The surface we are looking at belongs to a UTRA domain-containing protein from Yersinia alsatica. It offers the exposed edge of a β-sheet, with helices on either side, and our 65-residue minibinder covers it by laying a strand along that edge and resting a helix nearby.

Here is the target: MVRSDPYALISDLIEKNYGVKSKEVRQTITAVGVSPKIAKVLGVEPGSPALRIVRRYVDHNGETFVMTISIHPADRYACSIVLRPQS

And here is the starting binder: EELELEEAEDEDEIIKAARKRGYVAGRFYRKKGKKREEAFDVILLKKDKKKAKKILKEIKKKYNQ

Predicted starting complex, target first:
């Protein structure tokens, strides 16, 4: 289990306890300003730029069984995606 | 430094809304050492509350140990 990846942990626990495997994870990323409450907790300026990532874990029946929402201050996180052509 | 999750003591509006709809949900902070780096909410969309609460407990236990 990758220590720094809480999403892998969550998926493993759900599989173990509910017998549900992810078919796919649907991810939505938006740019936001950090709310005052979260800014204080994370030690950033209120309204400073961040990525808000919503992930919906979808099972083989097309049903979402877990949703996660995370706030990543922009100076601490970058989202990198590799896209490969298909034949 | 190891990355850890810390369960939030306070609730957010999205967590409250999820609980009103009958879902089990929790907020965590992802930490690097003692510094909280990221905030993250988990909403379990299965109605079996006993299993959902067990999963949240296991998340807390795994990252607090």
């Amino acid at each position: 289990m990758v220590r720094s990846d809480p999403y892998a942990l969550i998926s493993d626990l759900i599989e173990k306890n509910y017998g549900v495997k992810s078919k796919e994870v649907r991810q939505t990323i938006t740019a936001v300003g950090v709310s005052p409450k979260i800014a204080k907790v994370l030690g950033v300026e209120p309204g400073s730029p961040a990525l808000r990532i919503v992930r919906r874990y979808v099972d083989h029946n097309g049903e979402t069984f877990v949703m996660t929402i995370s706030i990543h201050p922009a100076d601490r996180y970058a989202c990198s995606i590799v896209l490969r052509p298909q034949s | 430094e190891e990355l850890e999750l810390e369960e939030a003591e306070d609730e957010d509006e999205i967590i409250k809304a999820a609980r009103k709809r009958g879902y089990v949900a929790g907020r965590f902070y992802r930490k690097k050492g003692k510094k909280r780096e990221e905030a993250f909410d988990v909403i379990l969309l299965k109605k079996d509350k006993k299993k959902a609460k067990k999963i949240l407990k296991e998340i807390k236990k795994k990252y607090n140990q």

Every structure and every effect on binding is a computational call, drawn from how a model judges the interface, and none is measured. Each mutant carries two substitutions in the binder, so neither can claim the outcome alone. We compare it with the baseline, the best design up to that point.

We begin with L5F and V42Y, which, according to the prediction, make the binder worse at holding the target. In the binder's opening loop, position 5 trades the target's P6 for M67. On the pairing strand, tyrosine 42 only grazes the target, as valine did, so its bulk seems to buy little. The binder's R30 also loses its hydrogen bond to the backbone of target S4. We keep the starting design.

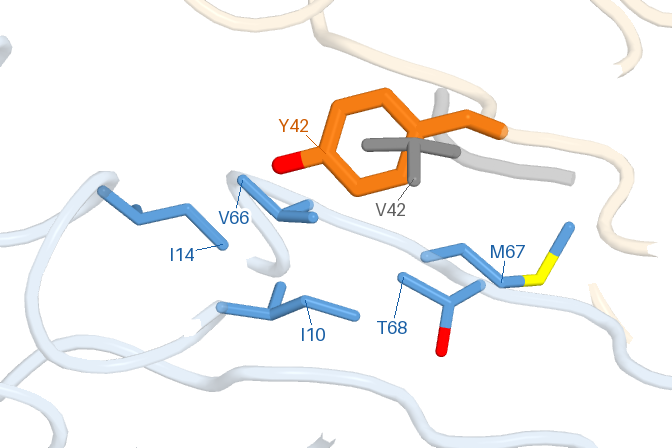
V42Y near target I10, M67 and T68, with the old side chain gray, the new one orange and target residues blue. Here and below, any dashes link polar atoms that lie close in one sampled model; the text counts only contacts that most of the models share.

For E11K with E38R, the computed verdict is an impaired binder. The strand's E38 lies against the target's H72 and hydrogen-bonds to it; arginine does neither and merely brushes L42. In the binder's first helix, position 11 loses its backbone bond to target K37, and the pose shifts. Two charge reversals may be unwelcome on a surface rich in basic residues.

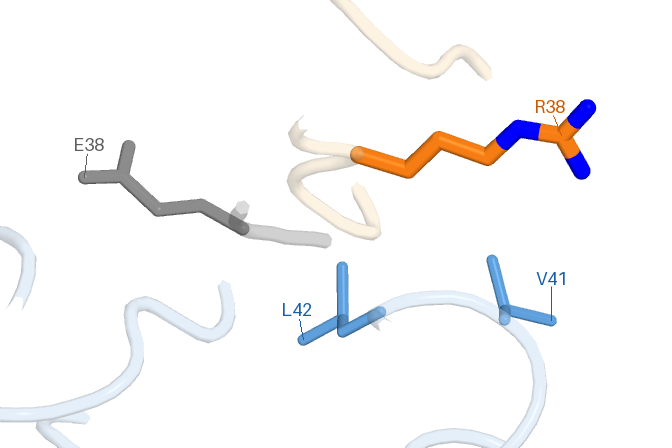
E38R near target V41 and L42, with the old binder laid onto the new pose.

With E11V and R30L, predicted affinity goes down. Leucine 30, on the binder's first strand, still rests on the target's P6, but its hydrocarbon side chain cannot replace arginine's hydrogen bond to S4. Valine 11 gives up the bond to target K37 and scarcely reaches I38. Losing these polar links is a plausible cost.

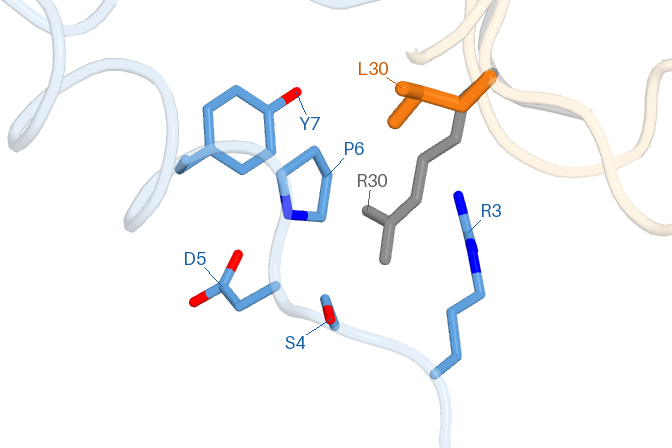
R30L beside the target's R3 to Y7 stretch.

Placed in the baseline, R36Y and I59P shift modelled binding unfavorably. Tyrosine 36, on the pairing strand, preserves arginine's contacts with the target's V41 and R76 and adds L42. Position 59 moves from target I10 to L13. It sits in the binder's second helix, and proline lacks the amide hydrogen a helix needs, so I suspect that substitution more.

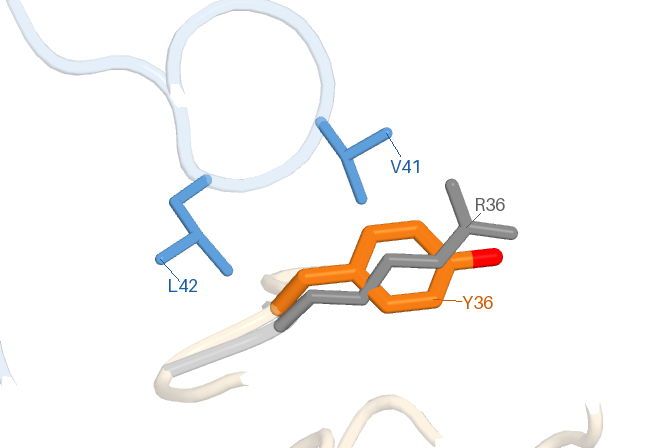
R36Y beside target V41 and L42.

D12Y and I14F, both in the first helix, are expected to weaken binding. Tyrosine 12 settles on the target's K37 and I38, where aspartate hardly reached, and phenylalanine 14 adds M67 to the existing I69 contact. Elsewhere, though, the binder's E38 loses its hydrogen bond to H72, and its F40 leaves I10. The new rings may gain their contacts at the expense of the strand's fit.

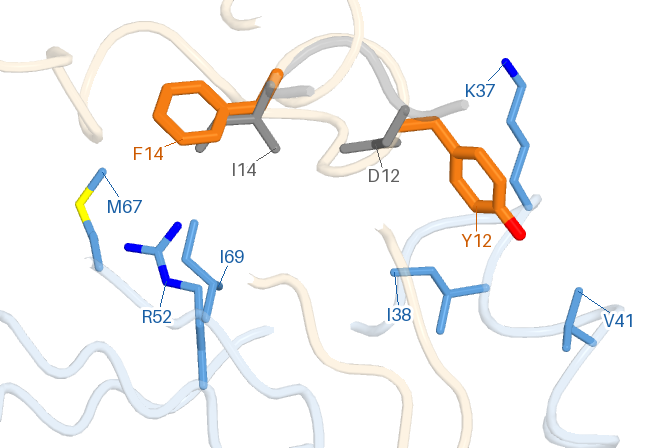
I14F and D12Y among target K37, I38, M67 and I69.

Next come A8F and L44I, which the prediction says make the binder better at holding the target. Loop position 8, previously without a steady partner, now makes a backbone hydrogen bond to the target's R52. Near the end of the pairing strand, position 44 moves from target V66 to Y18. Isoleucine's branched shape suits a strand, which may help. Both substitutions enter the baseline.

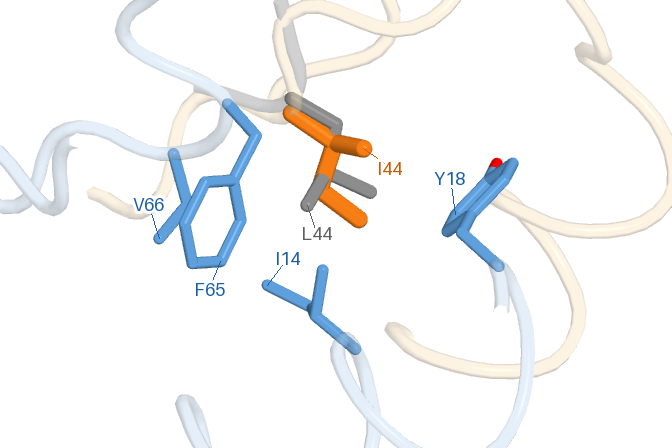
L44I among target I14, Y18, F65 and V66.

For I44F with D48L, the computed verdict is a severely impaired binder. Phenylalanine 44 loses the target's Y18 and only skims F65 and V66. In the following loop, leucine 48 leans on Y18, but the backbone hydrogen bond that aspartate 48 made to it is gone. The ring may fit this corner poorly, or the loop may miss its aspartate.

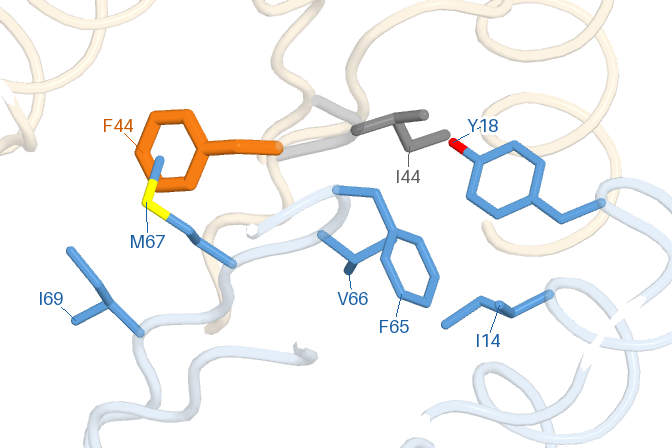
I44F near target Y18, F65 and V66.

With Y29W and F40L, predicted affinity goes up. On the first strand, tyrosine 29 reached only the target's V41, while tryptophan spreads across I38, V41 and L42. A broad ring is a natural cover for that aliphatic patch. Leucine 40 keeps target P6 but gives up Y7 and S70, so the tryptophan looks the likelier contributor. We carry both forward.

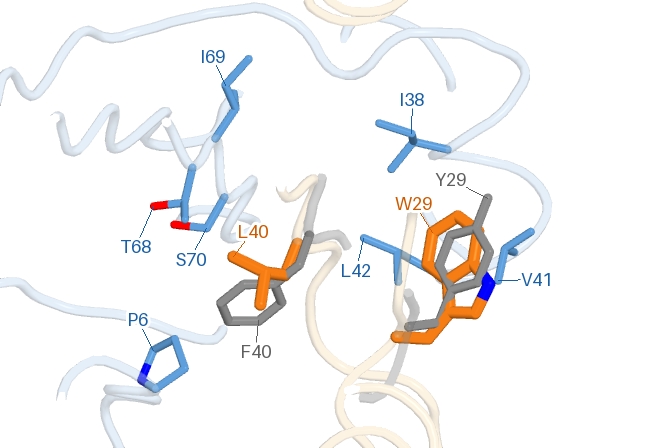
F40L and Y29W with target P6, I38, V41, L42 and S70.

In this baseline, L3F and I44E leave modelled binding about where it was. Loop position 3 exchanges a backbone bond to the target's R56 for packing on M67. Glutamate 44 stays against target Y18 and adds a hydrogen bond, while the binder's K46 and D48 lose links to that tyrosine. Gains and losses may cancel, and the baseline stands.

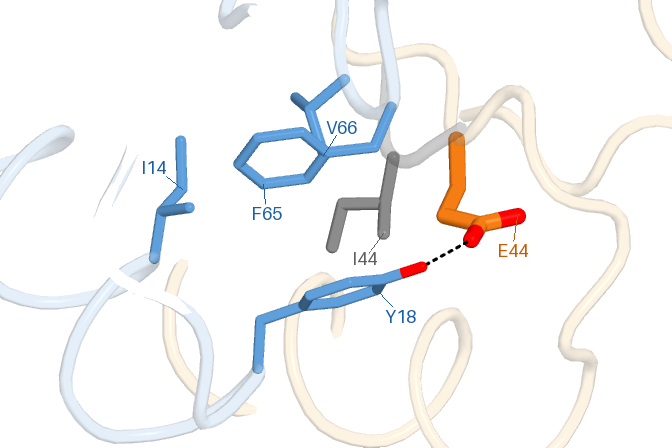
I44E near target I14, Y18, F65 and V66.

L3R and I44A are expected to weaken binding sharply. Arginine 3 loses the backbone bond to the target's R56 and finds no lasting partner, perhaps because the two carry the same charge. Alanine 44 hardly reaches target Y18 or F65. A methyl group is probably too short to fill the space that isoleucine or glutamate occupies.

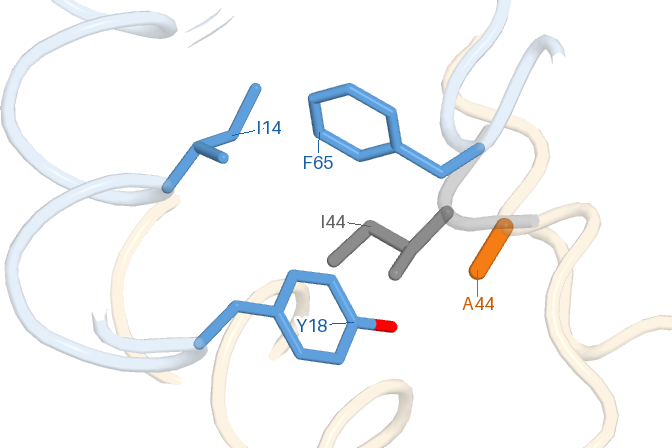
I44A near target I14, Y18 and F65.

According to the prediction, L40F and I55F make the binder better at holding the target. Phenylalanine returns to position 40 and adds the target's I10 and T68 to P6. In the second helix, phenylalanine 55 keeps isoleucine's contacts with target L13, I14, N17 and Y18, and extends to I10 and V66. The rings appear to fill the hydrophobic groove between the target's helix and sheet. This becomes our baseline.

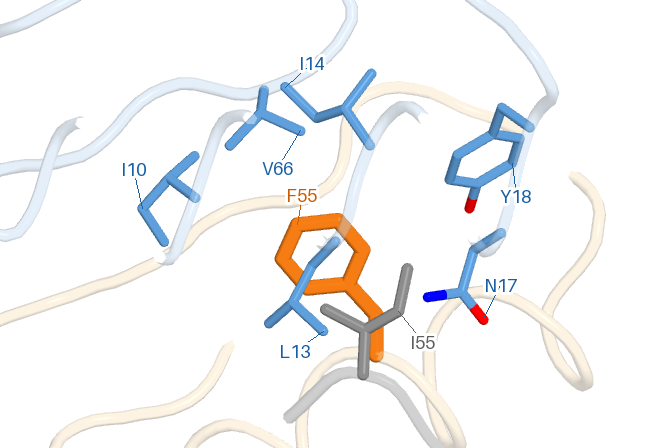
I55F among target I10, L13, I14, N17, Y18 and V66.

For D10A with I59A, the computed verdict is a heavily impaired binder. Loop position 10 lets go of the target's S35. Isoleucine 59 covered target I10 and L13, whereas alanine just grazes L13. Alanine is comfortable in a helix, so the likely problem at 59 is lost hydrophobic packing.

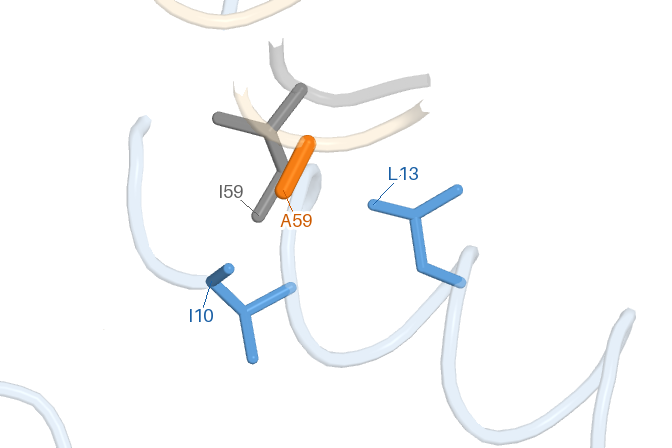
I59A near target I10 and L13.

With W29Y and E37V, predicted affinity falls. Back to tyrosine, position 29 holds only the target's V41 and releases I38 and L42. Valine 37, on the pairing strand, picks up V41 and L42 and keeps the backbone bond to R76, but the pose shifts and the binder's L3 and L5 leave target M67. This fits a preference for tryptophan at 29, without proving it.

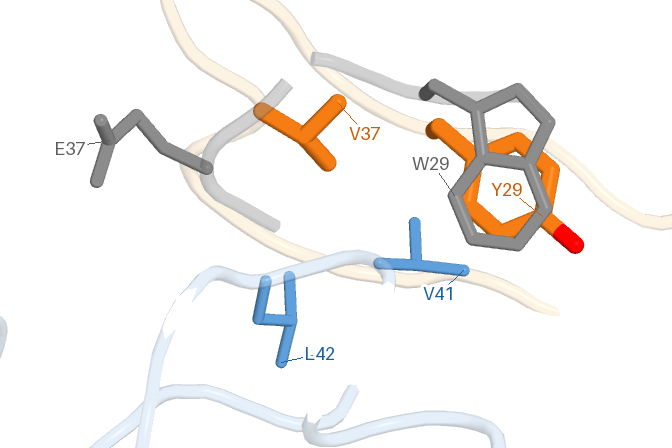
E37V and W29Y at target V41 and L42, with the old binder laid onto the new pose.

Put into the baseline, K35P and K54M shift modelled binding very unfavorably. Proline 35 removes a positive charge near the target's R76, which sounds helpful, and methionine 54 loses only a faint touch on target N17. Those contacts don't explain so large a drop. Proline may distort the start of the pairing strand; the binder's R30 also loses its hold on S4 and P6.

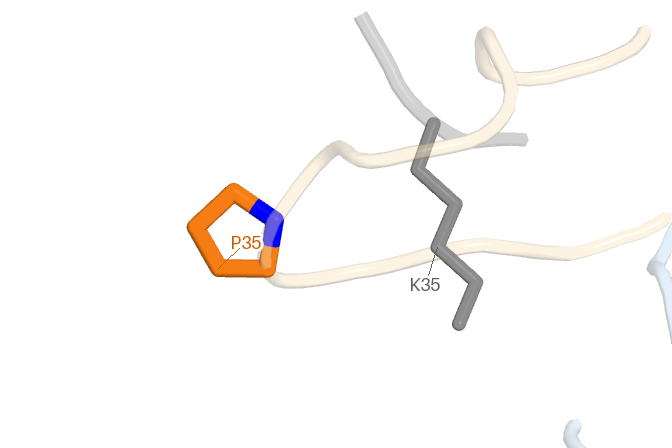
K35P, with the old binder laid onto the new pose and no target residue close enough to draw.

L5F and R27Y are expected to weaken binding greatly. Leucine 5 now lies on the target's V54 and M67, whereas phenylalanine only brushes R52 and M67. On the first strand, tyrosine 27 loses arginine's contact with target I38. The pose shifts, and the binder's E11 loses its salt bridge to R52. Flexible side chains may fit these spots more easily than rings.

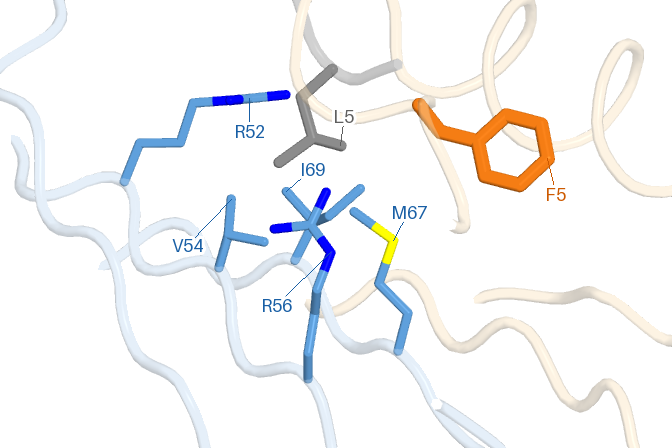
L5F near target R52, V54 and M67.

The prediction has E37A and V42D making the binder worse at holding the target. Alanine 37 keeps the backbone bond to the target's R76 and adds one to V41. Position 42 leaves target T68 to pack on I69 and pair with its backbone. But the pose shifts, and the binder's R27 and W29 both lose I38. New backbone bonds apparently do not pay for that rearrangement.

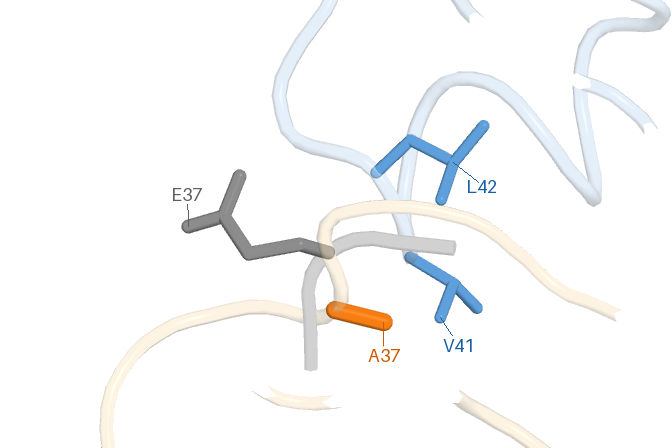
E37A near target V41 and L42, with the old binder laid onto the new pose.

For E37N with Y63W, the computed verdict is an impaired binder. Asparagine 37 retains the link to the target's R76 and hydrogen-bonds to the backbone of V41. At the end of the second helix, position 63 swaps target L9 for I10. Again the pose shifts, as it does with valine or alanine at 37, so glutamate may help set the binder's placement.

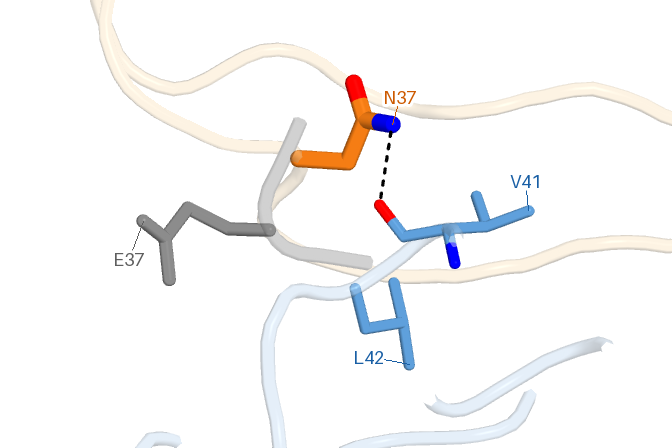
E37N near target V41 and L42, with the old binder laid onto the new pose.

With D41S and I44M, predicted affinity drops steeply. Serine 41 preserves the backbone pairing with the target's I69. Isoleucine 44 only lightly touches target Y18, F65 and V66 in this baseline, while methionine packs on M67 and pairs with its backbone. The binder's E11 loses R52 and I71, but the local contacts leave the size of the drop unexplained.

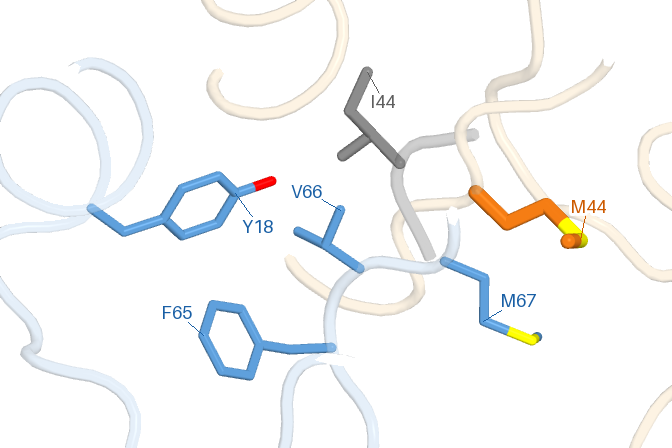
I44M near target Y18, F65, V66 and M67.

The best design overall is therefore the one reached with L40F and I55F. It differs from the start by A8F, Y29W, L44I and I55F, since position 40 is phenylalanine again. It is predicted to bind far better than the start, with a confidently modelled interface.

Here is its sequence: EELELEEFEDEDEIIKAARKRGYVAGRFWRKKGKKREEAFDVIILKKDKKKAKKFLKEIKKKYNQ

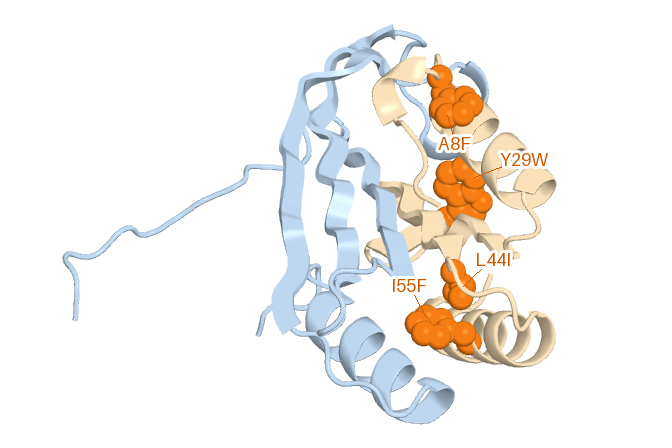
The final complex, with the target pale blue, the binder pale orange and side chains that differ from the start as orange spheres.

So what does this target want? The predictions favor a strand whose positions 39, 41, 43 and 45 pair with the backbone of target I71, I69, M67 and F65. They favor hydrophobic cover on both sides: tryptophan at 29 over target I38, V41 and L42, and phenylalanines at 40 and 55, with isoleucine at 59, around target I10 and L13. Position 44 does well with isoleucine and tolerates glutamate in one pairing, while leucine at 5 suits target V54 and M67.

Around that core, the predictions favor keeping the binder's polar links: E11 to target R52, R30 to S4, and E38 to H72, along with glutamate at 37. They argue against proline at 35 or 59, reversing the charges at 11 and 38, trimming 44 or 59 to alanine, phenylalanine or methionine at 44, and rings at 5, 27 or 42, though each of these comes with a partner substitution. Added bulk seems to pay where a hydrophobic patch is waiting for it and the rest of the interface stays seated.